The target is a protein-tyrosine-phosphatase from Actinomycetota.

Target sequence: MPISVLFVCMGNHCRSPAAQAVAQHEAAKQGFHHVVFDSAGTTGHHRGDHPHPLAAAEGARRGYRVNHIGRLIHPDDFARFDLIVAMDSYNIDDLRRLGGSIDQRGGFYRTVEPEQLQLLRRWDPYGMPGDEEIADPWGKGPAAYREMFDVIERCIPPMVEHLAWLMSETV

Starting binder: SMNLDFLSGAELAEAERLIQAVREERDEREALRLFLEAFNYIWSRIPPEKLRNPDGEPFDPEELAAFRRHFRLRLGLFISDGR

Predicted structure:
């Protein structure tokens, strides 16, 4: 059974579709097939929309196919996904509010839920306290999208390596 | 943080020792071996009554395998936060 990873930003229009595309590419490149990726937004503003044209264009220049159609996160996503990777602290706050609603009785299953929510930049080799977020490029020019992809490309390879390591069998 | 309250005091001390050994190991292959040792120690001590789906039924084999993978992933992320 593959592990499942959900990337989340506010709109599912710029950051999280880009992260998904880079992660799919990188996992294939590393030969890590025991993983599946998806993305979602904490708001429905871009539900049904193609990714932002600047995100798609910058992705294409780098060899990524950024084509995920925007969707709103659903409460069932917390049961479906092993890991939920957010872009910033506003996303984390929204996810905690959404994910805390499922009543759990008698099971161990929900006691590990805090580690389910992670910031993507935890895997940034250059990340520092107070610089652990990926800025929303929406409403800005192409340079903001280049910066977004630069950060995502720093984070995703170490993330994929870490997940692959955690899922390795002995010797 | 990870909830290991199902372990006895002695079991918790041993689990913490195993976790710390993973955190301190610099050789990636040995760290994986130590990680799997820590995981297997903790996993084998989860009480059967805690291995239940949201409906309160015991996990079937596929549910159990998925929960085991999930628990392994979460333990690994917890250990890495302390490295």
């Amino acid at each position: 059974m593959p592990i499942s990873v959900l990337f989340v930003c506010m709109g599912n229009h710029c950051r999280s579709p880009a992260a998904q595309a880079v992660a799919q590419h990188e996992a294939a490149k590393q030969g890590f097939h025991h993983v599946v990726f998806d993305s979602a937004g904490t708001t429905g503003h871009h539900r049904g929309d193609h990714p932002h044209p600047l995100a798609a264009a910058e992705g294409a220049r780098r060899g990524y196919r950024v084509n995920h159609i925007g969707r709103l996160i659903h409460p069932d996503d917390f049961a479906r996904f092993d890991l939920i990777v957010a872009m910033d602290s506003y996303n984390i706050d929204d996810l905690r509010r959404l994910g805390g609603s499922i009543d759990q009785r008698g099971g161990f299953y929900r006691t590990v839920e805090p580690e389910q929510l992670q910031l993507l930049r935890r895997w940034d080799p250059y990340g520092m306290p107070g610089d652990e977020e990926i800025a929303d490029p929406w409403g800005k020019g192409p340079a903001a999208y280049r910066e977004m992809f630069d950060v995502i490309e720093r984070c995703i390879p170490p993330m994929v390596e870490h997940l692959a390591w955690l899922m390795s069998e002995t010797v | 943080s990870m909830n290991l309250d199902f372990l006895s005091g002695a079991e918790l001390a041993e689990a913490e020792r195993l976790i710390q050994a993973v955190r301190e190991e610099r050789d990636e292959r040995e760290a994986l071996r130590l990680f799997l040792e820590a995981f297997n120690y903790i996993w084998s001590r989860i009480p059967p009554e805690k291995l239940r789906n949201p409906d309160g039924e015991p996990f079937d084999p596929e549910e159990l395998a998925a929960f085991r993978r999930h628990f392994r992933l979460r333990l690994g992320l917890f250990i890495s936060d302390g490295r």

All structures and effects on binding here are computed by a model rather than measured.

## Trial 1

Q: Binder L32, in helix 2, rests against target W165 and S168. What does L32->I do?

A: It is predicted to diminish binding, so the starting design remains the running best. I32 keeps W165 but loses S168, perhaps because isoleucine branches nearer the backbone.

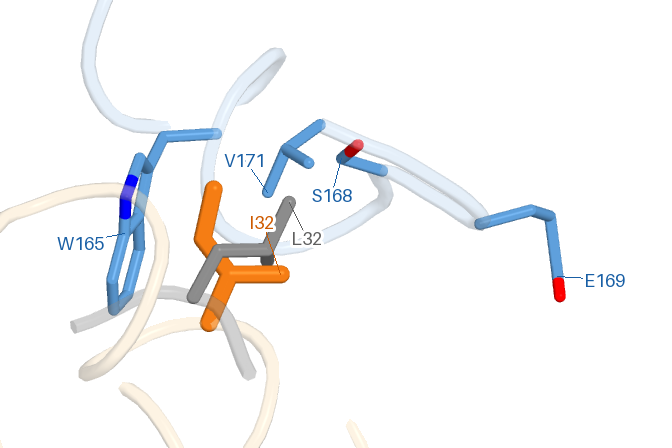
L32->I near target W165 and S168, with the old side chain gray, the new one orange and target residues blue. These views use one predicted model apiece and draw its polar contacts as dashes; some don't hold up in repeat predictions, and the text doesn't count them.

## Trial 2

Q: In binder helix 3, F67 contacts target F108 and Y109, H70 grazes D82 and Y109, and L77 meets L166. What follows from F67->M, H70->N and L77->Y?

A: Predicted binding is greatly diminished, and the swaps are dropped. The binder cannot be placed reliably, so contacts offer no explanation.

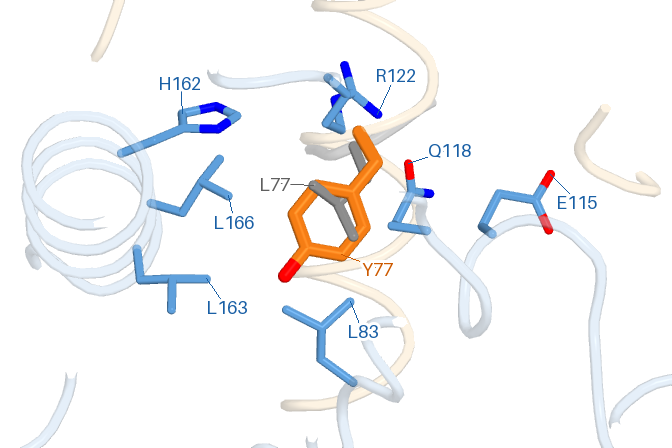
L77->Y among target L83, H162 and L166.

## Trial 3

Q: Binder R69 salt-bridges target D82 and touches M1, I3 and M167. Binder R72 touches M167 and hydrogen-bonds to the L166 and S168 backbone, while L77 meets L166. How do the helix 3 swaps R69->A, R72->Y and L77->M fare?

A: They are predicted to diminish binding sharply and are discarded. No dependable complex emerges. Losing the arginines' polar contacts may matter, but no swap is isolated.

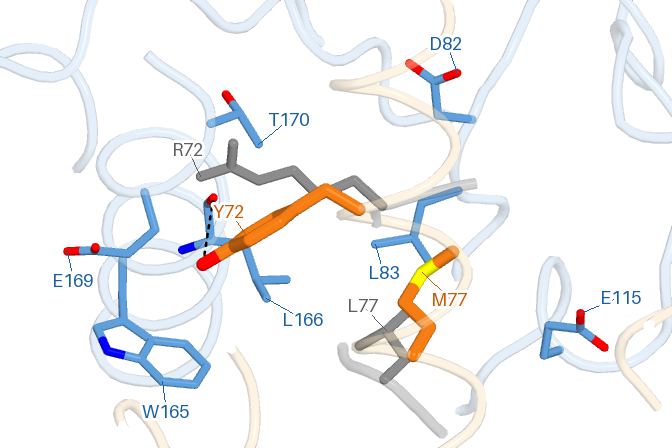
R72->Y and L77->M near target L83, L166 and E169.

## Trial 4

Q: Binder L32 touches target W165 and S168, L77 touches L166, and binder loop residue E49 has no lasting partner. What about L32->F, E49->T and L77->M?

A: Predicted binding is essentially unchanged, and the running best stands. F32 adds target T170 and V171, T49 stays free, and M77 meets L83, Q118, R122, W123 and H162. Broader packing apparently does not guarantee a gain.

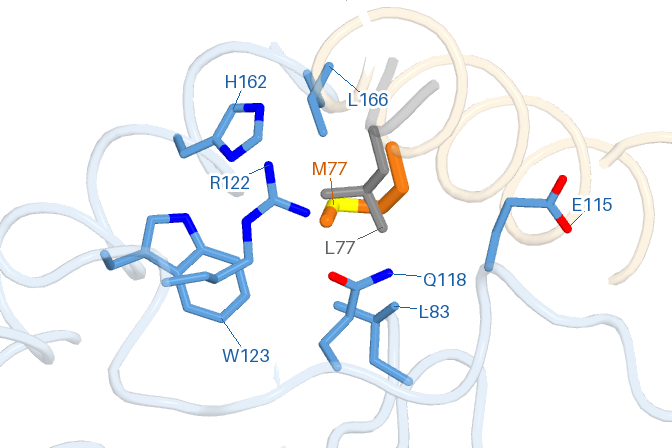
L77->M among target Q118, R122, W123 and H162.

## Trial 5

Q: In helix 3, binder H70 grazes target D82 and Y109, R72 bonds to the L166 and S168 backbone, and D81 salt-bridges R122. What comes of H70->R, R72->L and D81->R?

A: Modelled binding stays about level, and none is kept. R70 salt-bridges target D82 and bonds to the A79 backbone. L72 only touches T170, while R81 bonds to Q118 but sits near the like-charged R122. Gains and losses may cancel.

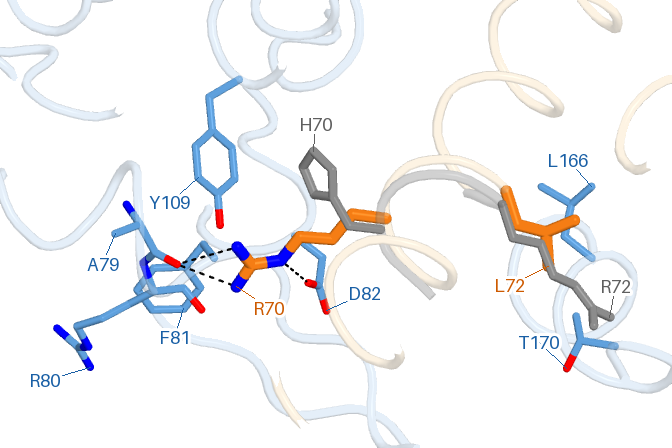
H70->R and R72->L near target A79, D82 and T170.

## Trial 6

Q: Binder L36 in helix 2 touches target T170. In helix 3, R72 bonds to the target backbone and F78 brushes target E115. What do L36->H, R72->L and F78->N do?

A: The set is predicted to diminish binding and is dropped. The binder's placement is too uncertain to reveal why.

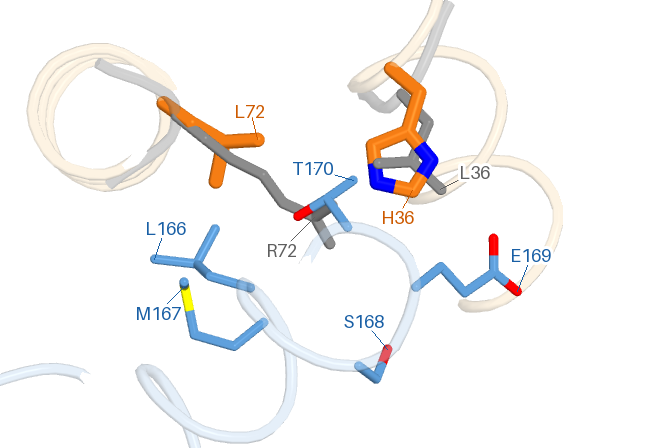
R72->L and L36->H near target L166, S168 and T170.

## Trial 7

Q: Binder L32 still lies against target W165 and S168. How does L32->K fare?

A: It is predicted to boost binding greatly, giving a new running best. K32 keeps both contacts, adds target V171 and hydrogen-bonds to the W165 and S168 backbone. Lysine probably suits this spot because its long stem packs while its amine caps carbonyls at the end of a target helix. Elsewhere, binder R29 meets target V171, P54 meets Y109, and R68 salt-bridges E169.

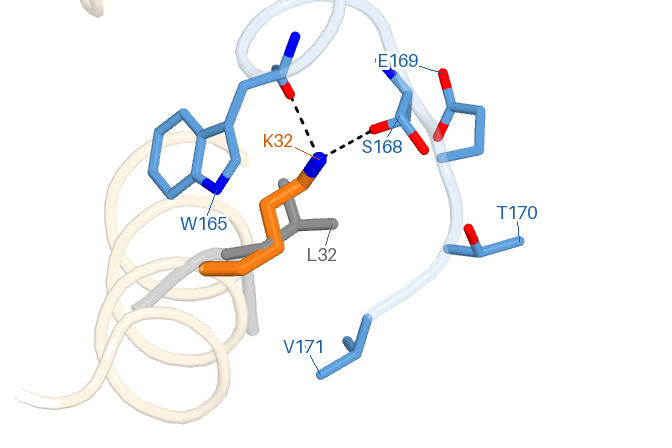
L32->K beside target W165, S168 and V171.

## Trial 8

Q: Binder E28, in helix 2, hydrogen-bonds to target W165. What does E28->Q change?

A: Very little in predicted binding, so E28 stays. Q28 packs against W165 instead, suggesting that the bond and charge are dispensable.

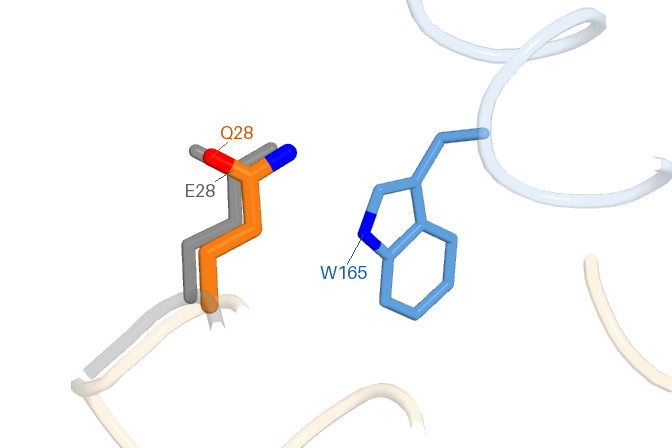
E28->Q beside target W165.

## Trial 9

Q: Binder K32 touches target W165, S168 and V171 and bonds to the backbone there. What follows from K32->V?

A: Predicted binding is sharply diminished, and K32 is retained. V32 touches only W165. Like isoleucine, valine branches early and has no side-chain hydrogen-bond donor, which likely explains the loss.

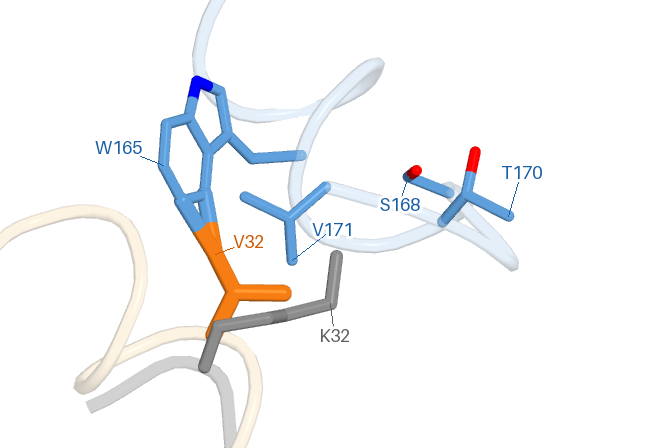
K32->V near target W165, S168 and V171.

## Trial 10

Q: Binder R29, in helix 2, leans on target V171. What about R29->F?

A: Computed binding holds about steady, and the swap is not kept. F29 also touches V171, so this contact seems indifferent to charge.

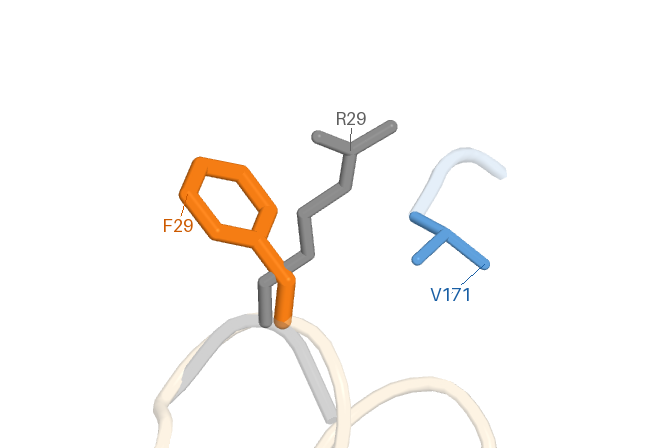
R29->F beside target V171.

## Trial 11

Q: Binder loop residue F59 rests on target Y109. How does F59->M fare?

A: Predicted binding is much the same, and F59 stays. M59 has no stable partner, and binder R68 and R72 lose their salt bridges to target E169. These contacts may contribute little.

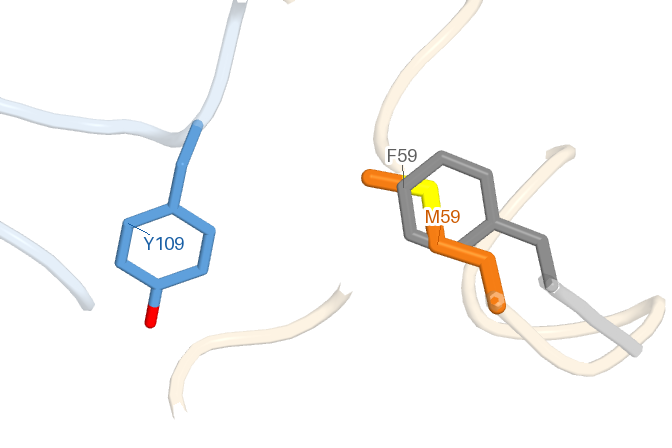
F59->M near target Y109.

## Trial 12

Q: Binder R72 bonds to the backbone of target L166 and S168 and salt-bridges E169. What does R72->L do alone?

A: It is predicted to diminish binding, so R72 remains. L72 packs against target M167 but makes none of those polar contacts, and binder R68 and S80 lose their links to E169 and H162. Since the E169 bridges seemed expendable in trial 11, the backbone bonds are the likelier cost.

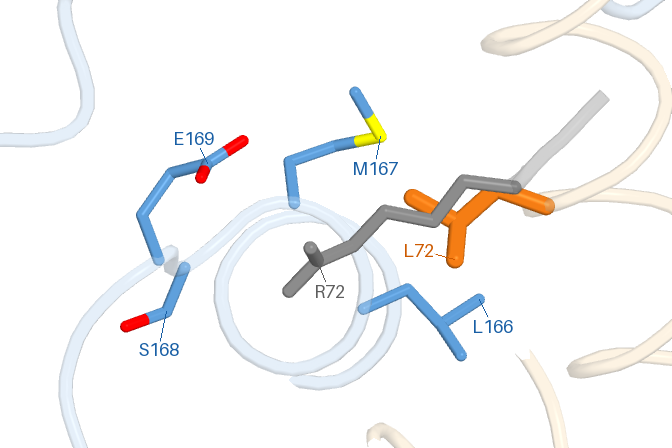
R72->L near target L166, M167, S168 and E169.

## Trial 13

Q: Binder loop residues P54 and F59 touch target Y109, and R74 in helix 3 salt-bridges target E113. What comes of P54->T, F59->Q and R74->E?

A: Together they diminish predicted binding and are dropped. T54 grazes target G106, Q59 has no steady contact, and E74 meets V112 and E115. Binder K50 also loses target F108. An acid beside target glutamates may be unfavorable, though the swaps cannot be separated.

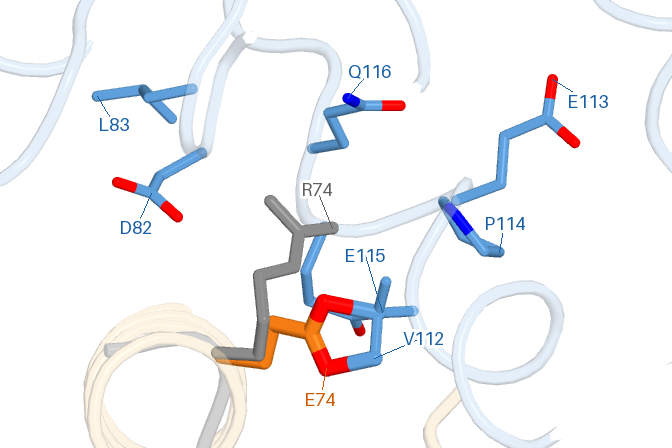
R74->E near target V112, E113 and E115.

## Trial 14

Q: S1, at the binder's N-terminus, brushes target P114 and E115. What does S1->M do?

A: Modelled binding hardly moves, and S1 stays. The methionine only skims P114, probably too peripheral a contact to matter.

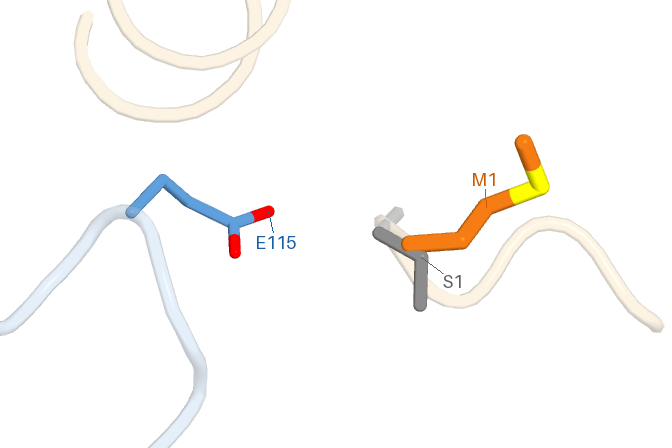
S1->M near target E115.

## Trial 15

Q: In the running best, binder H70 hydrogen-bonds to target D82 and packs against it and R110. How does H70->R fare alone?

A: It is predicted to boost binding and joins K32 in the running best. R70 salt-bridges D82 and bonds to the backbone of target A79 and R80. Arginine's charge and reach likely let it engage the acid and nearby carbonyls together.

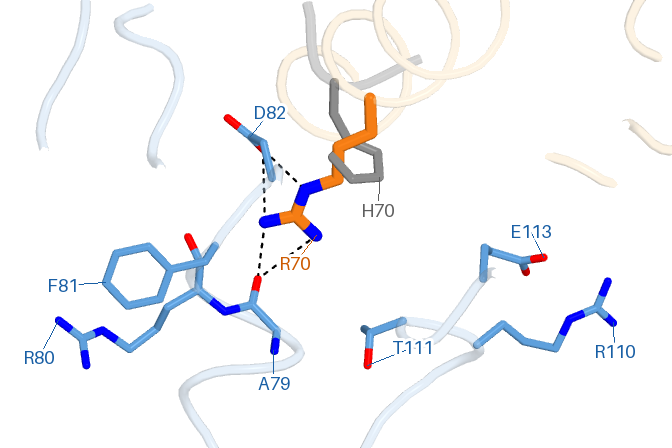
H70->R near target A79, R80 and D82.

## Trial 16

Q: Binder P54 touches target Y109. In helix 3, A66 grazes target D82 and R74 lies against E113 and E115. What follows from P54->A, A66->R and R74->A?

A: Predicted binding is boosted, and all three enter the running best. A54 meets target G106, R66 hydrogen-bonds to Y109, and A74 fits against V112 and E115. The new bond or the smaller side chains may help, but no swap can be credited alone.

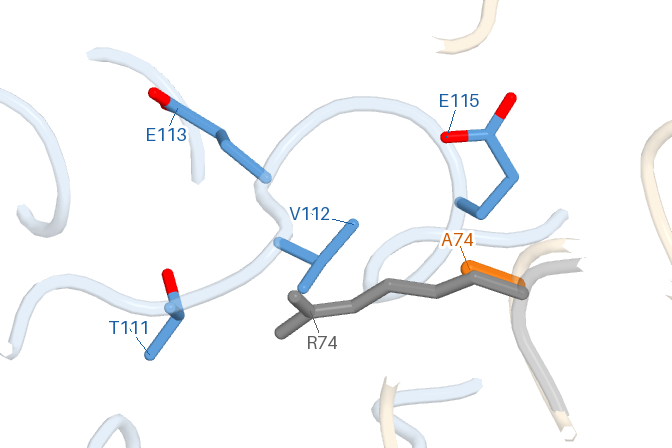
R74->A near target V112, E113 and E115.

## Trial 17

Q: Binder F35 in helix 2 packs against target W165 and L166. In helix 3, A74 touches target V112 and E115, and G76 skims H162 and L166. What about F35->D, A74->M and G76->W?

A: They are predicted to diminish binding greatly and are discarded. D35 keeps only W165, M74 adds target Q116, and W76 contacts H162, W165 and L166. Binder K32 loses its bonds to the target backbone. Charge on a hydrophobic patch, or added bulk, may disturb helix 2's fit.

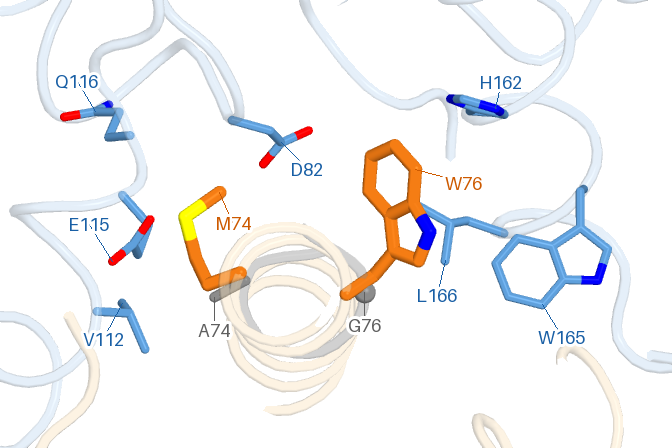
A74->M and G76->W near target E115, H162, W165 and L166.

## What the predictions favor

The best design overall comes from trial 16. Its swaps, L32->K, P54->A, A66->R, H70->R and R74->A, are together predicted to boost binding greatly over the start, and its interface is modelled confidently.

Final binder: SMNLDFLSGAELAEAERLIQAVREERDEREAKRLFLEAFNYIWSRIPPEKLRNADGEPFDPEELARFRRRFRLALGLFISDGR

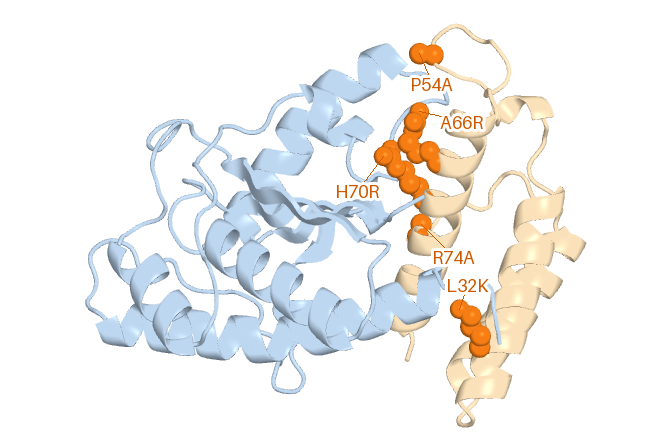
The final complex, with the target pale blue, the binder pale orange and side chains that differ from the start as orange spheres.

The predictions favor long, positive side chains that hydrogen-bond to the target's backbone. Single swaps support binder K32 and R72 at the target's C-terminal end, around W165 to S168, and binder R70 beside target A79 and D82.

Other positions have support only from modelled contacts or combined swaps. Binder F35, L73 and L77 provide nonpolar packing, R69 and D81 pair with target D82 and R122 respectively, and R66 bonds to target Y109. Alanine fits at binder positions 54 and 74.

The predictions argue against isoleucine or valine at binder position 32 and leucine at 72. More tentatively, they disfavor acids at 35 or 74 and bulk at 76. Extra packing alone brings no reliable gain in predicted binding.